# Editing a minibinder against ComFB

The starting design was a 78-residue minibinder modelled against the late competence development protein ComFB from Pseudomonadota, or possibly one domain of it.

Target sequence: MSLRDGINNFYERLVEDAIDATRQDSDTADFLTDVMCVALNRLPTRYYRHSIDMMFYLGDDELRAMKQKSLAAVQEARDFVESHQRD

Starting design: SVARRLINAFVRRGGYSDEVRRLYGDAADDLLATGDLADTKRRVRKTVDFVLAGSPRADRERLLRDMDSFLDLLAAAQ

The binder's second and third helices lay across the target's hydrophobic Ile52, Met55 and Phe56. On either side, binder Arg22 formed a salt bridge with target Asp53, and binder Arg42 and Lys46 paired with target Asp60. All structures and binding changes here were computed, and none was measured in the lab.

## Alanine in place of Thr40, isoleucine in place of Arg43

This form of the binder was predicted to grip the target far less tightly than the starting design. In helix 3, Thr40 had only grazed target Phe56, whereas Arg43 had rested against it and hydrogen-bonded to its backbone. Isoleucine's side chain cannot donate that bond, a possible cause, but the mutant could not be placed reliably.

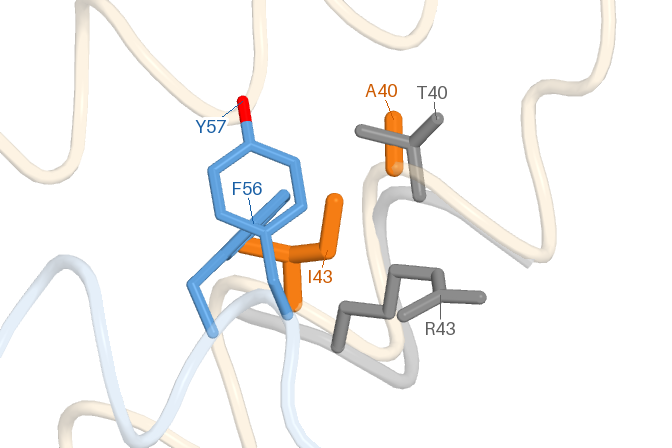
Ala40 and Ile43 overlaid on the earlier pose near target Phe56 and Tyr57, with old side chains gray, new ones orange and target residues blue. The close-ups each come from a single predicted structure, whose polar contacts are dashed; only those that persist from model to model count as bonds in the text.

## Arginine in place of Glu19, methionine in place of Arg22

Predicted affinity was sharply lowered relative to the current lead, still the starting design. Both helix 2 residues had touched target Ile52, and Arg22 had also bonded to target His50 and Asp53. Methionine cannot form a salt bridge, though no dependable complex emerged to test that explanation.

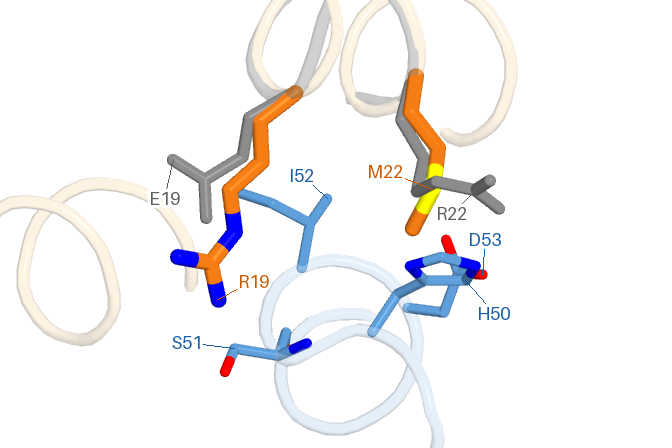
Arg19 and Met22 overlaid on the earlier pose near target His50, Ile52 and Asp53.

## Arginine in place of Lys46, phenylalanine in place of Leu52

Modelled binding surpassed that of the current lead, and both helix 3 edits were carried forward. Arg46 kept lysine's contacts with the target: backbone hydrogen bonds to Met55 and Leu58, packing against Met55, and the Asp60 salt bridge. Binder Phe52 reached target Ile52, where leucine had made no lasting contact. Either added hydrophobic packing or arginine's broader hydrogen-bonding group may have helped.

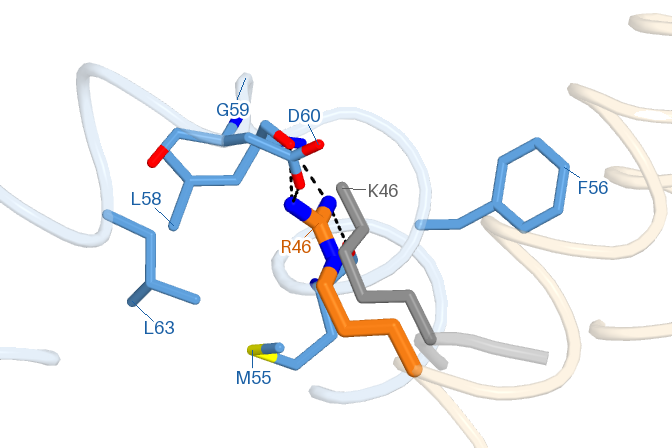
Arginine in place of Lys46, beside target Met55, Leu58 and Asp60.

## Phenylalanine in place of Glu19, histidine in place of Phe50

With these edits, predicted binding came out much weaker than for the current lead. Binder Glu19 had touched target Ile52, while binder Phe50, in helix 3, had nestled against target Phe10, Arg13 and Met55. A smaller, more polar ring may suit that site poorly, but the mutant's position was too uncertain to tell.

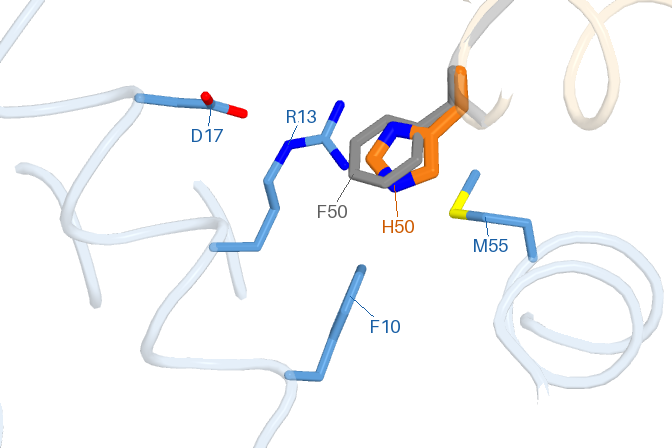
Histidine in place of binder Phe50, overlaid on the earlier pose near target Phe10, Arg13 and Met55.

## Lysine in place of Arg42, isoleucine in place of Thr47

For this helix 3 mutant, the computed strength of binding shrank greatly. Lys42 lost the salt bridge to target Asp60 despite keeping the charge. Ile47 lay against target Met55 and Phe56, but lacked threonine's contact with target Ile52 and its hydrogen bond to the Phe56 backbone. Binder Arg22, Asp26 and Arg46 also lost some packing. Reach and hydrogen bonding seemed to matter here.

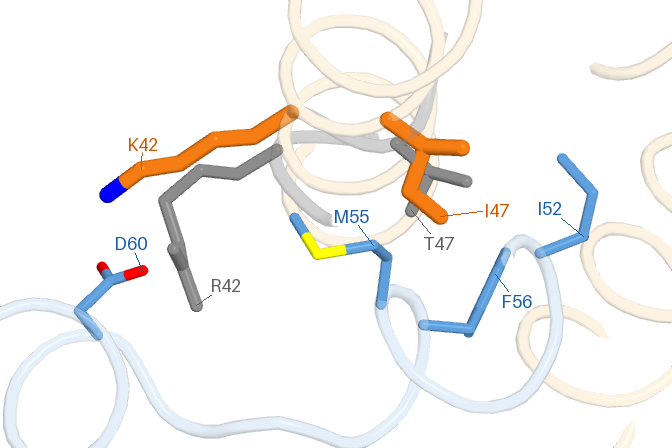
Lys42 and Ile47 with target Ile52, Met55, Phe56 and Asp60.

## Valine in place of Leu23, alanine in place of Asp26

This form was expected to hold the target less tightly than the current lead. In helix 2, Val23 kept target Ile52 but no longer reached target Phe56. Ala26 removed a negative charge near target Asp53, yet lost contact with target Tyr57. Helix 3 gained some contacts but lost Thr47's hydrogen bond. The smaller side chains probably covered the hydrophobic patch less well.

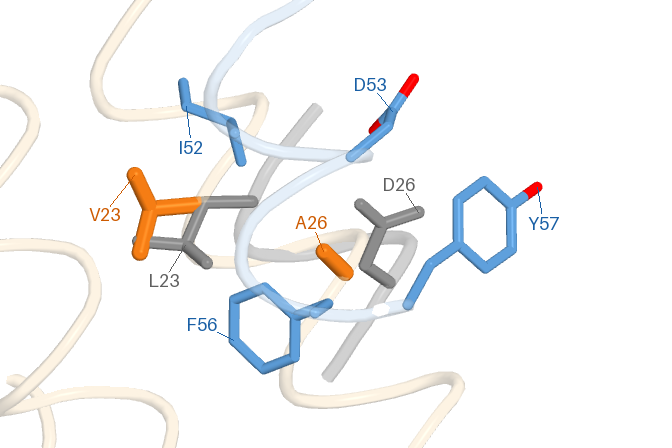
Val23 and Ala26 with target Ile52, Asp53, Phe56 and Tyr57.

## Phenylalanine in place of Arg22, lysine in place of Arg42

Predicted affinity fell far below that of the current lead. The two arginines, one on each binding helix, had paired with target Asp53 and Asp60. No trustworthy arrangement was found, but phenylalanine has no charge and Lys42 had missed its partner before, so both salt bridges may have gone.

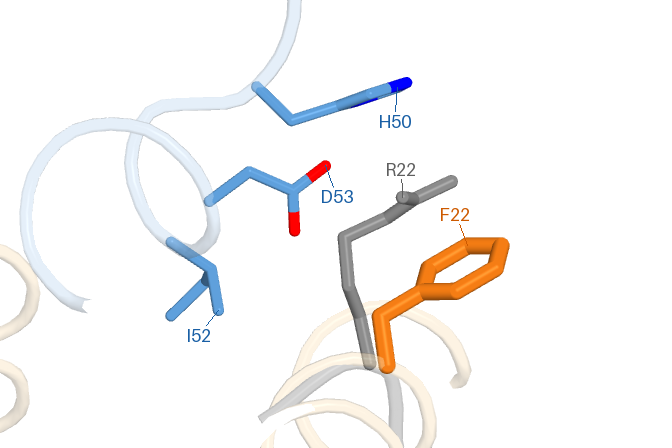
Phe22 overlaid on the earlier pose near target His50, Ile52 and Asp53.

## Asparagine in place of Asp26, glutamate in place of Asp39

This mutant's computed binding exceeded that of the current lead, and both edits were kept. Binder Asp26 had sat near the like-charged target Asp53. Asparagine, neutral and similar in size, hydrogen-bonded to it instead and stayed against target Phe56 and Tyr57, although binder Ala27 lost contact with Phe56. Position 39, in helix 3, made no consistent contact either way. Relieved repulsion was a plausible explanation, though the edits were not separated.

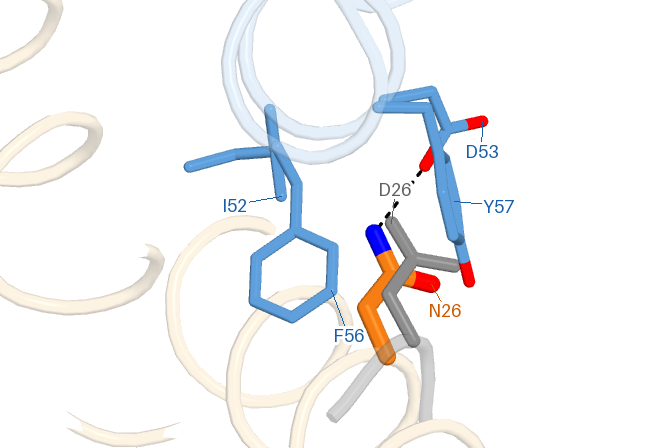
Asn26 with target Asp53, Phe56 and Tyr57.

## Aspartate in place of Glu19, tyrosine in place of Val51

Predicted binding came out weaker than for the current lead. Asp19 still touched target Ile52, though binder Arg22 no longer did. In helix 3, binder Tyr51 kept valine's contacts with target Ser51 and Ile52 but lost Met55, suggesting that the large ring fitted less snugly.

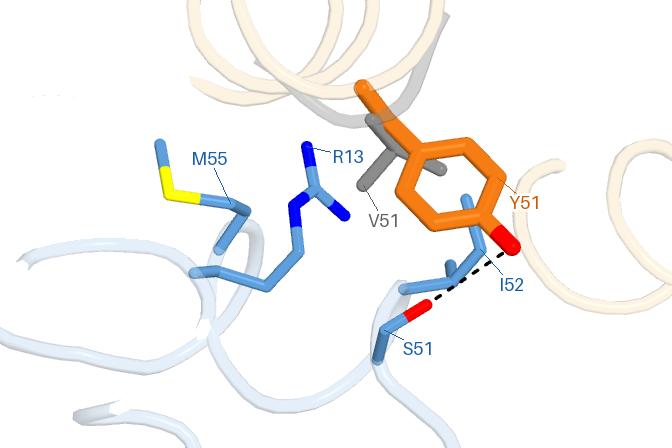
Tyrosine in place of binder Val51, beside target Ser51, Ile52 and Met55.

## Lysine in place of Arg43, valine in place of Phe52

The modelled strength of binding dropped steeply. Lys43 still leaned on target Phe56 but lost the hydrogen bond to its backbone, and binder Val52 fell short of target Ile52. Either loss could have contributed.

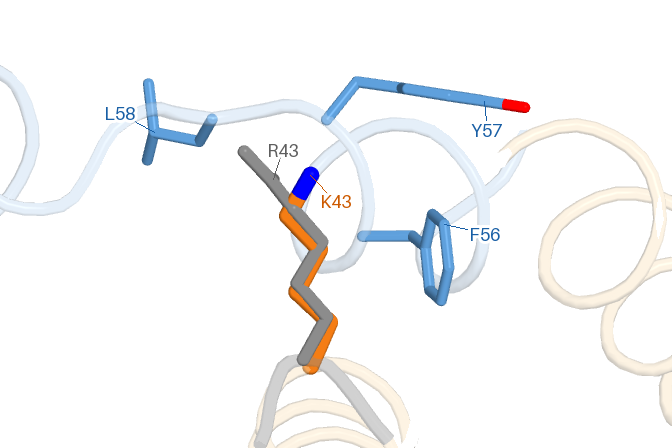
Lys43 with target Phe56, Tyr57 and Leu58.

## Lysine in place of Arg46, glutamate in place of Ser55

This form was predicted to grip less tightly than the current lead. Lys46 made the same contacts as arginine, and binder position 55, in a loop, had no stable contact before or after. The contacts did not explain the decline.

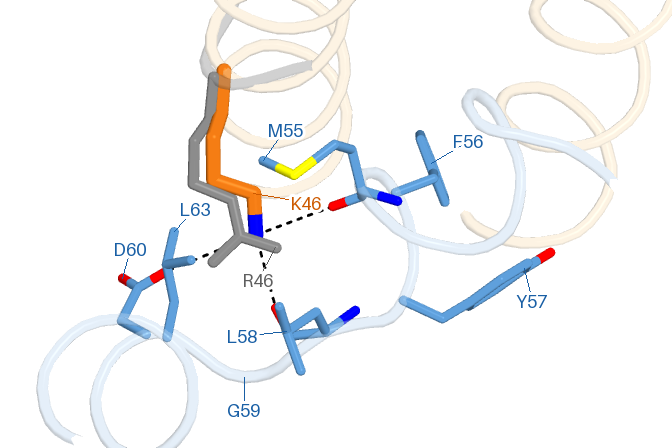
Lys46 with target Met55, Leu58 and Asp60.

## Leucine in place of Glu19, aspartate in place of Arg22

Expected affinity was greatly lowered relative to the current lead. Leu19 kept the contact with target Ile52. Asp22 only brushed that residue and gave up arginine's contacts with target His50 and Asp53, while binder Asn26 lost target Tyr57. Like the other replacements of Arg22, aspartate removed the positive charge that probably anchored this side.

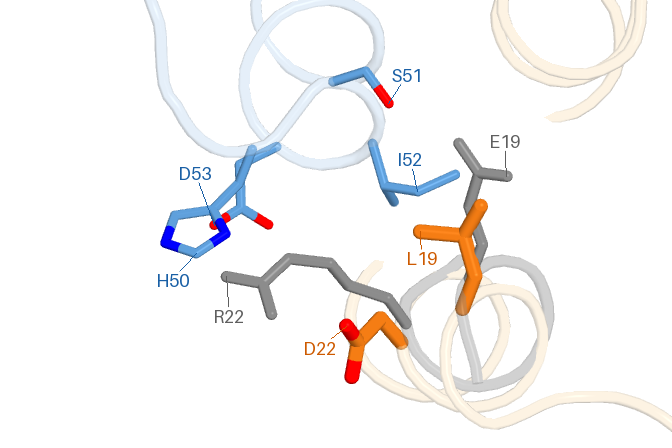
Leu19 and Asp22 with target His50, Ile52 and Asp53.

## Aspartate in place of Asn26, lysine in place of Arg46

Predicted binding trailed that of the current lead. Asp26 again put a like charge beside target Asp53, in place of a hydrogen bond, while Lys46 kept arginine's contacts. Elsewhere, binder Glu19 gained a hydrogen bond to target Ser51, and binder Phe50 lost target Leu14. Renewed repulsion may have contributed, but Lys46 could also have been responsible.

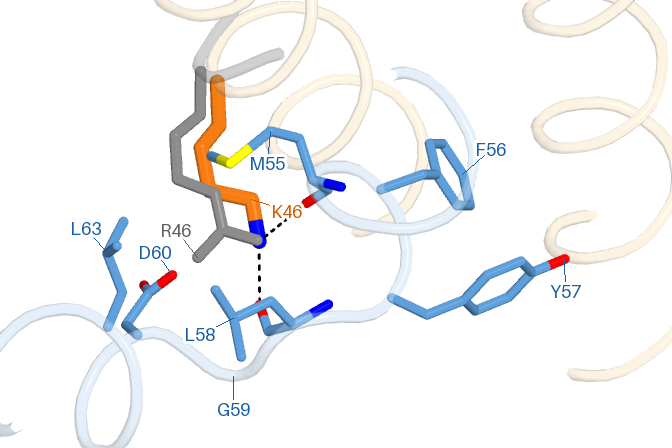
Lys46 beside target Met55, Leu58 and Asp60.

## Isoleucine in place of Val44, histidine in place of Arg46

With these helix 3 edits, computed binding came out far weaker than for the current lead. Ile44, like valine, scarcely met target Phe56. His46 still touched target Met55 but lost both backbone hydrogen bonds and the salt bridge to target Asp60, probably because histidine is shorter and mostly uncharged.

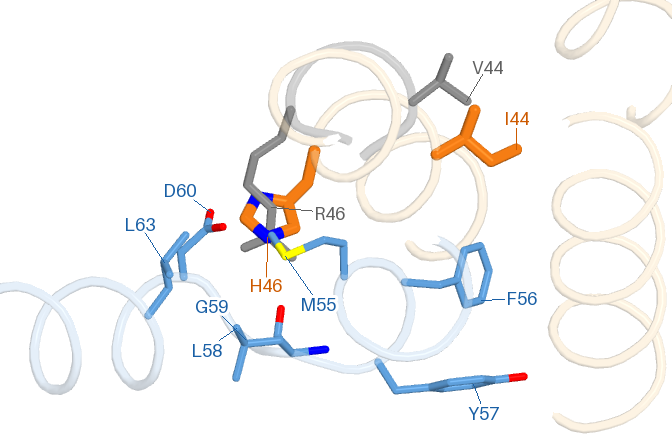
Ile44 and His46 with target Met55, Phe56, Leu58 and Asp60.

## Histidine in place of Asn26, lysine in place of Arg46

The predicted strength of binding shrank. His26 kept the hydrogen bond to target Asp53 and added one to target Tyr57, but binder Arg22 lost its packing against target Ile52 and Asp53, perhaps through crowding. Lys46 again matched arginine's contacts, yet all three mutants that restored it fared worse, hinting at a preference for arginine.

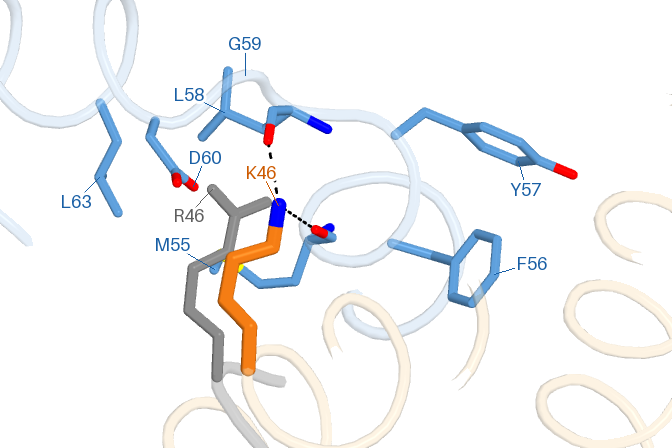
Lys46 near target Met55, Leu58 and Asp60.

## Tyrosine in place of Asn26, methionine in place of Arg43

This form was modelled as gripping less tightly than the current lead. Tyr26 kept the bond to target Asp53 and extended its packing to target Ile52, but binder Arg22 lost packing against both, as it had with His26. Binder Met43 still touched target Phe56, yet neither it nor binder Thr47 bonded to that residue's backbone. The extra packing apparently did not offset these losses.

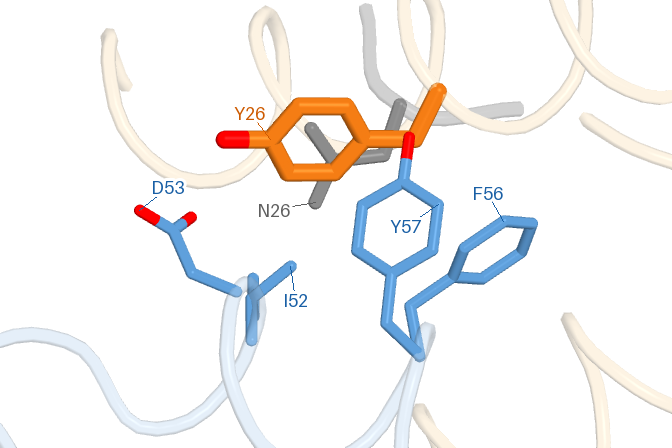
Tyr26 with target Ile52, Asp53, Phe56 and Tyr57.

## The final design

The best design carried Asn26, Glu39, Arg46 and Phe52. It was predicted to bind far better than the start, with a confidently modelled interface.

Final sequence: SVARRLINAFVRRGGYSDEVRRLYGNAADDLLATGDLAETKRRVRRTVDFVFAGSPRADRERLLRDMDSFLDLLAAAQ

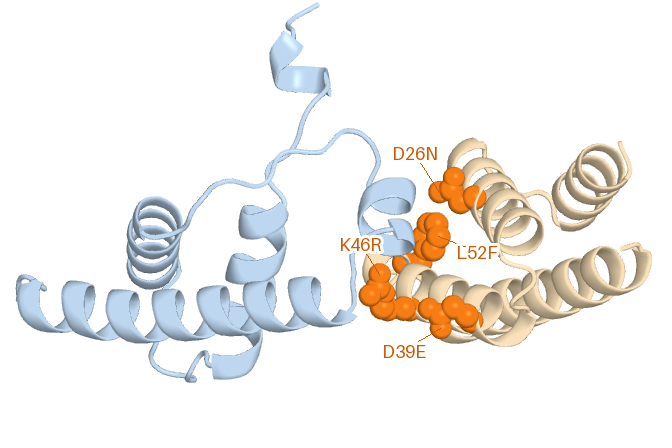
The final complex, with the target pale blue, the binder pale orange and side chains that differ from the start as orange spheres.

## What the predictions favored

Edits always came in pairs, so preferences at single positions were inferred. The predictions favored hydrophobic cover for target Ile52, Met55 and Phe56, supplied by binder Leu23, Val51 and Phe52, with binder Phe50 extending it toward target Phe10 and Leu14.

Around that patch, they favored arginine at binder position 22 for target Asp53, and at 42 and 46 for target Asp60. The exposed backbone of target Met55, Phe56 and Leu58 called for hydrogen-bond donors: binder Arg43, Arg46 and Thr47. At binder position 26, the compact, neutral asparagine fared best.

The predictions argued against acidic side chains near target Asp53, large rings at binder positions 26 and 51, and smaller side chains at 23, 50 and 52. They also disfavored replacing the interface arginines, even with lysine.